Designing a minibinder against a Helicobacter ABC transporter protein

The target is the ATP-binding protein of a Helicobacter ABC transporter. Its site combines helices, including target Lys45, Lys70, Arg71, Leu94, Asp97 and Phe98, with a strand bearing Tyr75 and a loop running through Arg79 to His86.

Target sequence: MLVVENLSKAYGSKVVLQDLSFSLKTGEIVGLLGANGAGKSTLLKILAGLLREHSGAVSLHGLPIGLESKRITAYCPDRPIYPPSHTASNLLSLCADFFSDFDKERALQLIERFKISLEQPFKSFSKGQKERLQLILALSRKAQLFLFDEPLGGIDPLGRQEILELIACEREQESTMLIATHLVADIQDCLDKAIFMQNGHLIAFEDTATLKERYESVEKAYKDLLHV

Starting binder, 81 residues: DDDDDDDKTKKLLKELLKYLKDFIKYYKKAKKDEDDDDDDDDDKDQIRIFVDQFMPGMSGGSEDSVKKFKKIPKKVIDKLF

A model of the two together, with the target as the first chain:
């Protein structure tokens, strides 16, 4: 479903990704685990079609990364990206107009569930509220690939479990999720597989069942494999 | 090539330009109120990511839809990308 072959990326002389190869199957929730600076955001941006200058090959359902692959990909970045003076109601209308796969009724239900104001401008939300709204808008797409960059980062520890349940319950049929995070303890129980990244390298890619058997937990595997 | 598709694309482009103007206005106000050298790169990345997410929705299968981004001032595009 997603195939990455020998992917490398540099900014001038600074190498950020080195020779990454892996594939994701349909229906998997996969953790992209590593410290900040490991290359996780750069990888997600390449998969989302935001960074086009790289070596190697990437394909999604046999499509090269481009306009067609982007129609079936939902990308949620690690920071707020929406215009500050617009309301959640404005953003819902924008998403419904621009994305044919956007489910506005689902978005409204999630907005109500998380008690997000429809009429409050985006700039007046807390960082956690901004991240929740962005996550809701991405999850309301019927995408085949979801790319989440640190989706728990601005959410308090008590709220993280609710978001994880939403990700697990609100995932659409046979969709695949790649979740970049350094918060391994919080995410580990919802993952089918884990990719471990360090310094732009893929260190390991394993089923979480295998990791639990070998290391007792995905978090323990993270610490052992990445020497942290 | 439906006239409705071209009209819808023009309407969506006008809406995107409206959001870009809002970003630019907010960005200028934020720089005036704060002393932060790193915010410029973050703001450019935010706007670029926002625009990019909506580009496939505007393409609708028409090659000329991409060319309509020529109406966005080059100065604005250069600051975003």
């Amino acid at each position: 479903m997603l195939v990455v072959e020998n992917l490398s990326k540099a900014y001038g002389s600074k190498v950020v990704l080195q020779d990454l190869s892996f594939s994701l199957k349909t229906g998997e929730i996969v953790g992209l685990l590593g410290a900040n600076g490991a290359g996780k955001s750069t990888l997600l941006k390449i998969l989302a079609g935001l960074l086009r200058e790289h070596s190697g090959a990437v394909s999604l359902h046999g499509l090269p990364i481009g306009l067609e692959s982007k129609r079936i990909t939902a990308y949620c970045p690690d920071r707020p990206i929406y215009p500050p003076s617009h309301t959640a109601s404005n953003l819902l209308s924008l998403c419904a107009d621009f994305f044919s796969d956007f489910d506005k009724e689902r978005a409204l239900q999630l907005i109500e569930r998380f008690k997000i104001s429809l009429e409050q401008p985006f700039k007046s939300f807390s960082k956690g509220q901004k991240e929740r709204l962005q996550l809701i808008l991405a999850l309301s797409r019927k995408a085949q690939l979801f790319l989440f960059d640190e989706p728990l980062g601005g959410i308090d520890p008590l709220g993280r479990q609710e978001i994880l349940e939403l990700i697990a319950c609100e995932r659409e049929q046979e969709s695949t999720m790649l979740i970049a995070t350094h918060l391994v303890a919080d995410i580990q129980d919802c993952l089918d597989k884990a990719i471990f990244m360090q310094n732009g390298h893929l260190i390991a890619f394993e089923d979480t069942a295998t990791l639990k058997e070998r290391y007792e937990s995905v978090e323990k595997a993270y610490k052992d494999l990445l020497h942290v | 090539d439906d006239d409705d598709d071209d009209d819808k694309t023009k309407k969506l482009l006008k809406e995107l330009l409206k959001y870009l103007k809002d970003f630019i206005k907010y960005y200028k106000k934020a720089k005036k109120d704060e002393d932060d050298d790193d915010d410029d790169d973050d703001d450019k990345d935010q706007i670029r990511i926002f625009v990019d997410q909506f580009m496939p929705g505007m393409s609708g299968g028409s090659e000329d839809s991409v060319k309509k981004f020529k109406k966005i001032p080059k100065k604005v595009i250069d600051k975003l990308f």

All structures and binding effects here are computed rather than measured, and may be mistaken. Each step makes replacements in the incumbent, the best binder so far, and is compared with it.

Step 1. Q: Binder Gly60, in helix 2, has no steady target contact. Suppose Gly60→Asn is introduced: what happens to predicted binding? A: Probably little change, and the incumbent stays. Asn60 only grazes target Arg71, apparently too lightly to matter.

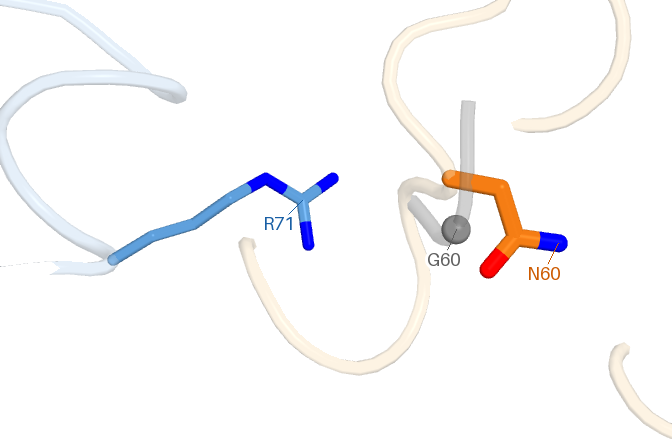
Gly60→Asn near target Arg71, with old side chains gray, new ones orange and target residues blue. Dashes in these pictures mark polar contacts in a single prediction; the text counts only contacts that most of the models share.

Step 2. Q: In binder helix 1, Lys8 has no steady contact and Leu12 rests on target Asp97 and Phe98; in helix 2, Gln53 hydrogen-bonds to the target Tyr75 backbone. Is Lys8→Glu + Leu12→Glu + Gln53→Leu predicted to bind less well than the incumbent? A: No, comparable binding is predicted, and none of the three is kept. Glu8 stays free, Glu12 retains target Phe98, and Leu53 trades the hydrogen bond for contact with target Ile81. Gains and losses may cancel.

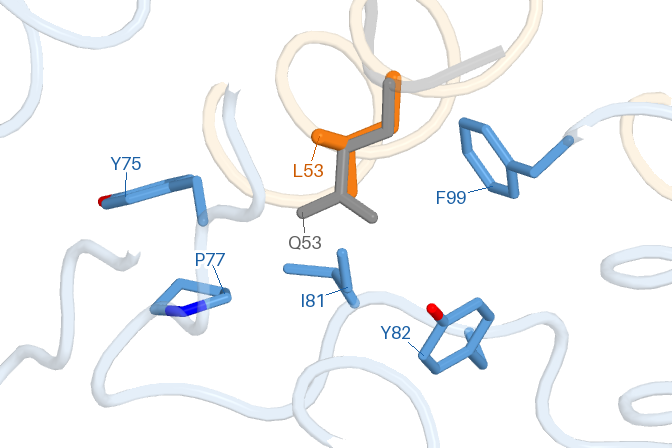
Gln53→Leu with target Tyr75, Ile81 and Phe99.

Step 3. Q: Binder Tyr19 lies against target Pro83, His86 and Leu94, and binder Asp45 pairs with target Lys45. Binder Gln46 touches target Arg79, Pro80 and Ile81, hydrogen-bonding to the Pro80 backbone. Does Tyr19→Ile + Asp45→Glu + Gln46→Arg hurt or help? A: It is predicted to help, and all three are carried forward. Ile19 and Glu45 preserve the old contacts. Arg46 touches target Ile81 but brings like charge near target Arg79, while binder Asp22 loses its hydrogen bonds to target Ser85. The contacts do not explain the gain.

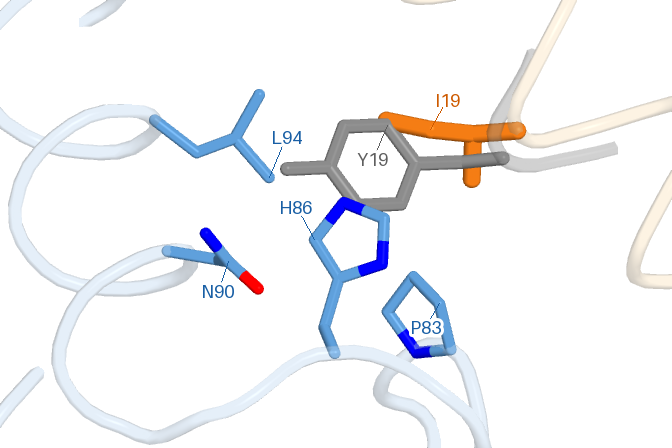
Tyr19→Ile with target Pro83, His86 and Leu94.

Step 4. Q: Binder Arg46 meets target Ile81, and binder Phe50 covers target Tyr82, Pro83 and Leu94. Binder Asp52 touches target Leu50 and pairs with Lys70. Imagine Arg46→Tyr + Phe50→Ile + Asp52→Arg: how would predicted affinity compare? A: Predicted affinity is roughly unchanged, so the incumbent stands. Tyr46 leans on target Arg79, and Ile50 reaches only target Ile81. The new arginine sits near the target's own Arg52. Salt bridges to target Lys45, Lys70 and Arg79 disappear, perhaps offset by new hydrogen bonds, including those to the target Leu50 and Pro80 backbones.

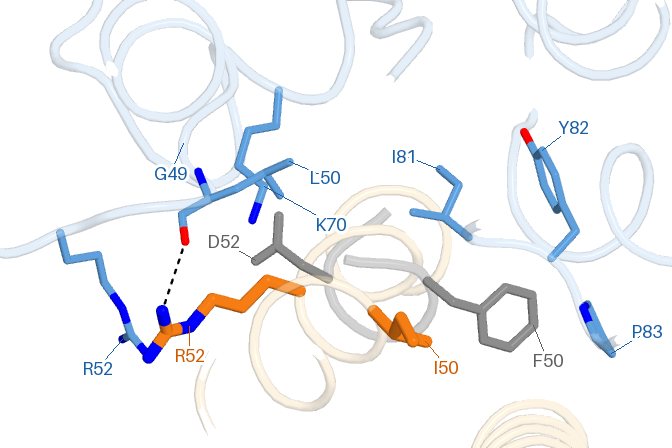
Asp52→Arg and Phe50→Ile with target Leu50, Arg52, Lys70 and Ile81.

Step 5. Q: Binder Glu15 sits near the like-charged target Asp97, and binder Gln53 bonds to the target Tyr75 backbone. Binder Phe54 nestles among target Tyr82, Leu94, Cys95, Phe98 and Phe99. Is Glu15→Ala + Gln53→Tyr + Phe54→Tyr favourable? A: No, it is predicted to be unfavourable and is dropped. Ala15 just brushes target Phe98. Tyr53 keeps the backbone bond and adds one to target Arg141, while Tyr54 bonds to target Tyr82 but loses Leu94. A hydroxyl may suit this greasy pocket poorly, though no replacement is tested alone.

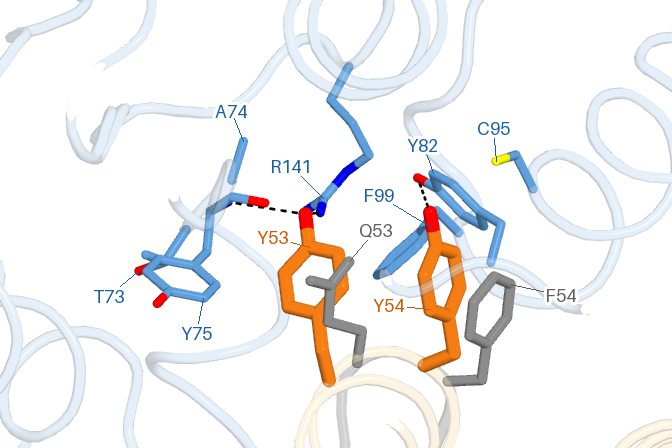
Phe54→Tyr and Gln53→Tyr with target Tyr75, Tyr82, Phe99 and Arg141.

Step 6. Q: Binder Phe54 still occupies the pocket of target Tyr82, Leu94, Cys95, Phe98 and Phe99. Suppose Phe54→Met is introduced alone: what happens? A: Binding is predicted to improve, and Met54 joins the incumbent. It keeps target Leu94, Phe98 and Phe99 while giving up Tyr82 and Cys95. A flexible nonpolar chain may fit here more comfortably than a rigid ring, even though it touches less.

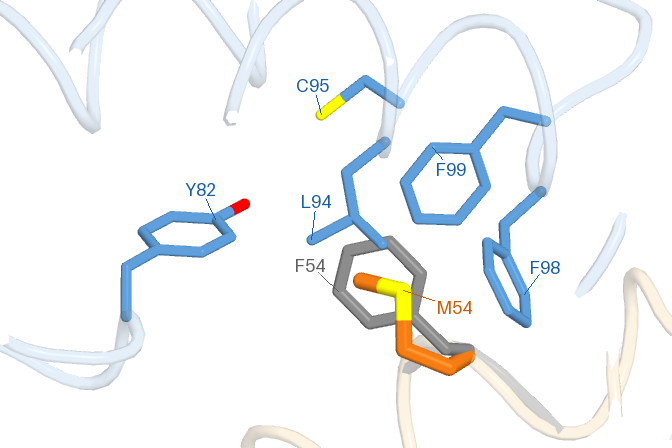
Phe54→Met with target Tyr82, Leu94, Cys95, Phe98 and Phe99.

Step 7. Q: Binder Met58, further along helix 2, rests on target Phe98. Would one expect Met58→Leu to bind less well? A: No, similar binding is expected, and Met58 stays. Leu58 has no steady target contact, but binder Met55 now meets target Phe98, which may compensate.

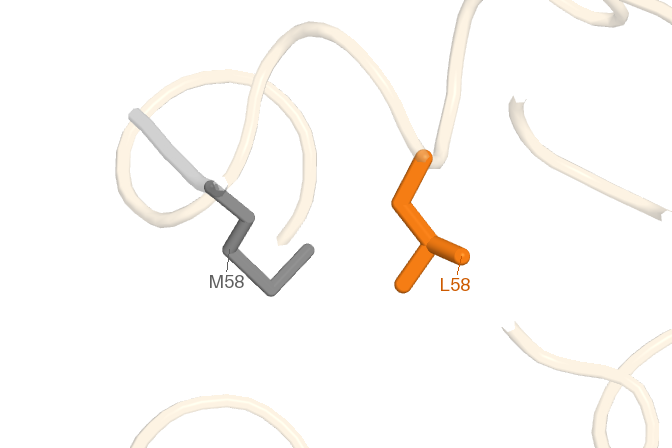
Met58→Leu, with the old binder laid onto the new pose and no target residue close enough to draw.

Step 8. Q: Binder Glu63, in helix 3, has no lasting target contact. Does Glu63→Lys hurt or help? A: Neither, by prediction, so Glu63 remains. Lys63 also stays clear of the target, which probably explains why reversing the charge matters little.

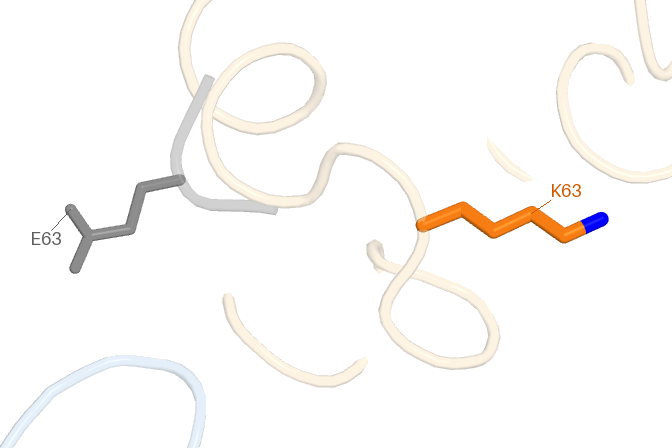
Glu63→Lys, with the old binder overlaid on the new pose and no target residue near enough to show.

Step 9. Q: Binder Leu12 touches target Asp97 and Phe98, binder Phe50 spans target Ile81, Tyr82, Pro83 and Leu94, and binder Gly60 skims target Arg71. Imagine Leu12→Ile + Phe50→Tyr + Gly60→Ala: how would computed affinity compare? A: Lower affinity is predicted, and the set is discarded. Ile12 keeps only target Phe98, Tyr50 loses target Leu94, and Ala60 makes no steady contact. Binder Arg46 also slips off target Arg79 and Pro80. A hydroxyl on a nonpolar patch is a possible cost, but the blame cannot be assigned.

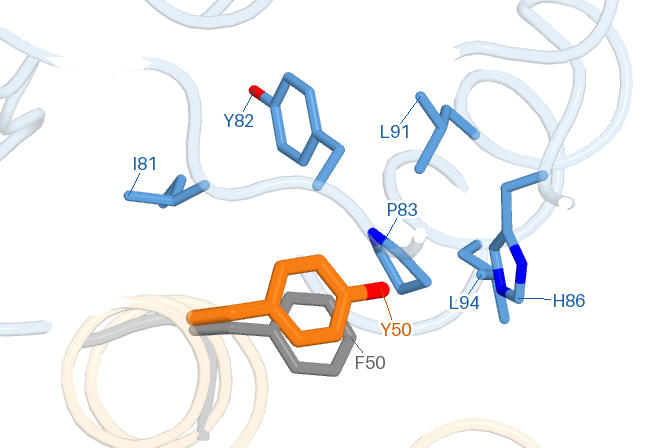
Phe50→Tyr with target Ile81, Tyr82, Pro83 and Leu94.

Step 10. Q: Binder Leu12 lies against target Asp97 and Phe98. Is Leu12→Arg a favourable change? A: No, it is modelled as unfavourable, and Leu12 stays. Arg12 keeps target Phe98 and hydrogen-bonds to the Asp97 backbone without forming a salt bridge, while binder Tyr27 loses target Pro84. Charge alone is an incomplete explanation, since Glu12 is tolerated alongside other replacements in step 2.

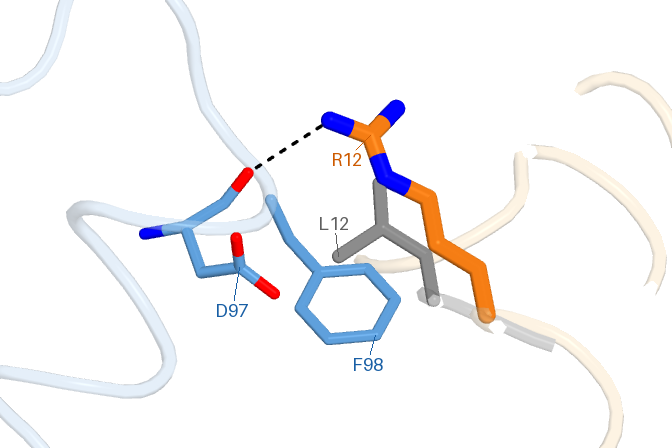
Leu12→Arg with target Asp97 and Phe98.

Step 11. Q: Binder Pro56 touches target Lys70, and its backbone hydrogen-bonds to target Arg71. Suppose Pro56→Lys is introduced: what happens to predicted binding? A: Probably very little, and it is not adopted. Lys56 touches target Lys70 and Phe99 and bonds to the Thr73 backbone. Losing the bond to target Arg71 and approaching the positive Arg141 may cancel those gains.

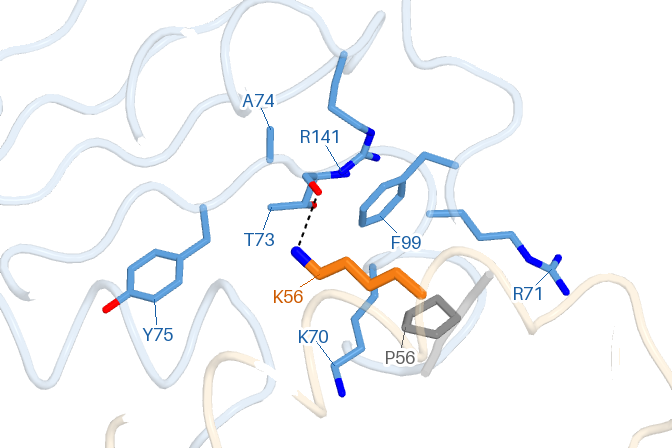
Pro56→Lys with target Lys70, Arg71, Thr73, Phe99 and Arg141.

Step 12. Q: Binder Phe23 lies along the target loop from Ile81 to Pro84, and binder Met54 meets target Leu94, Phe98 and Phe99. Is Phe23→Tyr + Met54→Leu expected to bind less well than the incumbent? A: No, comparable binding is expected, and the incumbent holds. Both keep their predecessors' contacts, and Tyr23 adds a hydrogen bond to the target Ile81 backbone. Either both changes are mild or they offset each other.

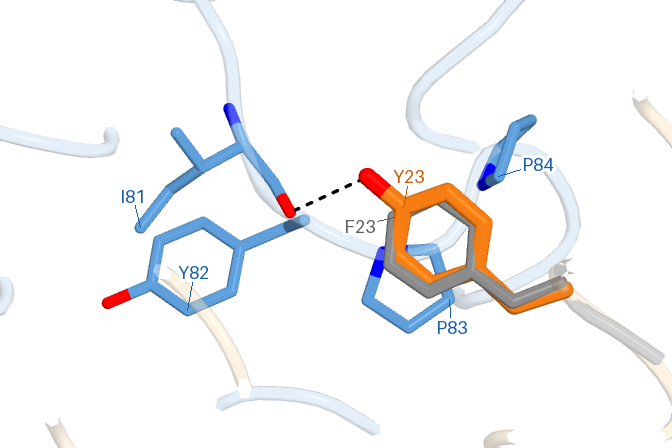
Phe23→Tyr with target Ile81, Tyr82, Pro83 and Pro84.

Step 13. Q: Binder Ile19 touches target Pro83 and His86, binder Phe23 covers target Ile81 to Pro84, and binder Gln53 bonds to the target Tyr75 backbone. Does Ile19→Leu + Phe23→Lys + Gln53→Phe hurt or help? A: It is predicted to hurt badly and is rejected. The binder cannot be placed reliably, so its new contacts are unknown. Putting a charge where a ring covered the nonpolar loop is a plausible cause, but the other replacements may contribute.

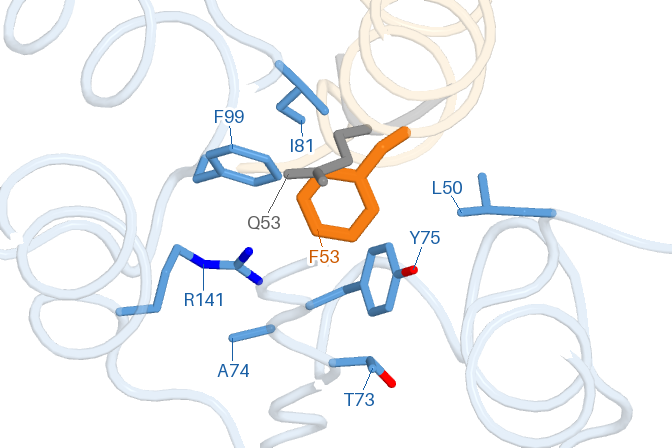
Gln53→Phe with target Leu50, Tyr75, Ile81 and Phe99.

Step 14. Q: Binder Glu15 touches target Phe98 near the negative Asp97, binder Phe23 lies on target Ile81 to Pro84, and binder Phe69 in helix 3 has no steady contact. Imagine Glu15→Arg + Phe23→Tyr + Phe69→Tyr: how would modelled affinity compare? A: Higher affinity is predicted, and this becomes the incumbent. Arg15 forms a salt bridge with target Asp97 and rests on Leu94. Tyr23 again bonds to the target Ile81 backbone, while Tyr69 stays off the target. Turning repulsion into attraction is the likeliest reason, although Arg15 is never tested alone.

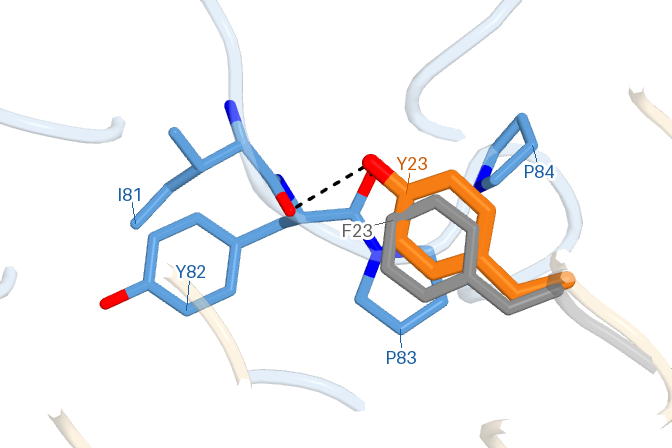
Phe23→Tyr beside the target loop from Ile81 to Pro84.

Step 15. Q: Binder Pro56 touches target Leu67 and Lys70, and the backbones of binder Pro56 and Gly61 both hydrogen-bond to target Arg71. Is Pro56→Ser + Gly61→Ile favourable? A: Yes, it is predicted to be favourable, and both are kept. Ser56 retains target Lys70, and Ile61 only grazes target Asp97. Binder Ser59 and Lys67 now reach target Leu67, and binder Glu63 pairs with target Arg71. Replacing a proline and a glycine may reshape the end of helix 2, letting helix 3 settle against the target.

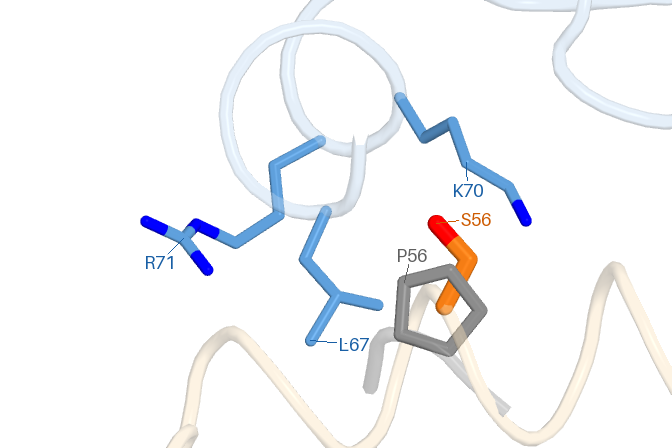
Pro56→Ser with target Leu67, Lys70 and Arg71.

Step 16. Q: Binder Ile19 meets target Pro83 and His86, and binder Met54 meets target Leu94, Phe98 and Phe99. Suppose Ile19→Met + Met54→Thr is introduced: what happens? A: Binding is predicted to weaken, so neither is kept. Met19 adds target Leu94, but Thr54 reaches only target Phe98, and binder Gln53 shifts its backbone bond from target Tyr75 to Ala48. Threonine may be too short and polar for the pocket, though its effect is not isolated.

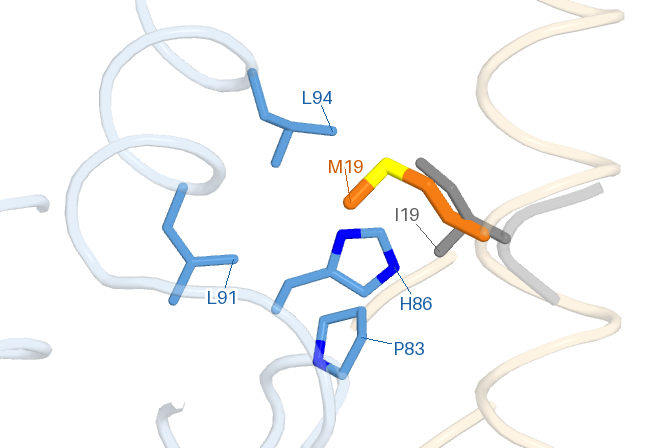
Ile19→Met with target Pro83, His86 and Leu94.

The best design is the incumbent from step 15, predicted to bind far better than the start, with a confidently modelled interface. It carries Glu15→Arg + Tyr19→Ile + Phe23→Tyr + Asp45→Glu + Gln46→Arg + Phe54→Met + Pro56→Ser + Gly61→Ile + Phe69→Tyr.

Final binder: DDDDDDDKTKKLLKRLLKILKDYIKYYKKAKKDEDDDDDDDDDKERIRIFVDQMMSGMSGISEDSVKKYKKIPKKVIDKLF

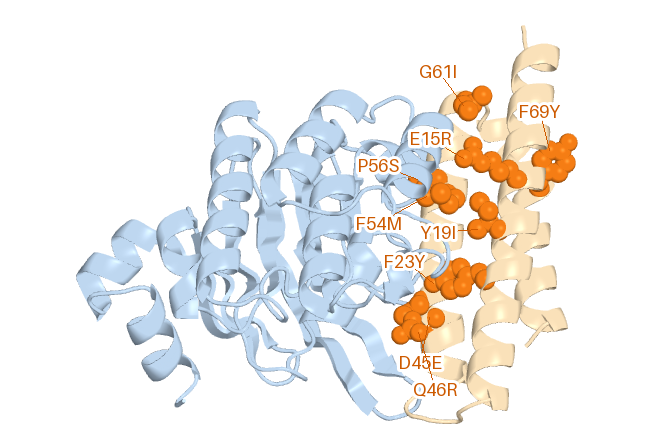
The whole final complex, with the target pale blue, the binder pale orange and side chains that differ from the start as orange spheres.

The predictions favor nonpolar cover over two neighbouring target patches. The loop from Ile81 to His86 takes isoleucine at binder position 19, an aromatic ring at 23 and phenylalanine at 50, with binder Ile49, Tyr26 and Tyr27 alongside. The patch around target Leu94, Phe98 and Phe99 takes leucine at binder position 12 and a flexible nonpolar chain at 54, where methionine has the clearest support.

Around the rim, the favored design matches charges: binder Arg15 with target Asp97, and binder Asp42, Glu45, Asp52 and Glu63 with target Arg79, Lys45, Lys70 and Arg71 respectively, though some of these pairs appear replaceable. Binder Ser56 and Ile61 are favored together.

The predictions argue against arginine at binder position 12. Less certainly, because these come with other replacements, they argue against lysine at 23, tyrosine at 50, and tyrosine or threonine at 54.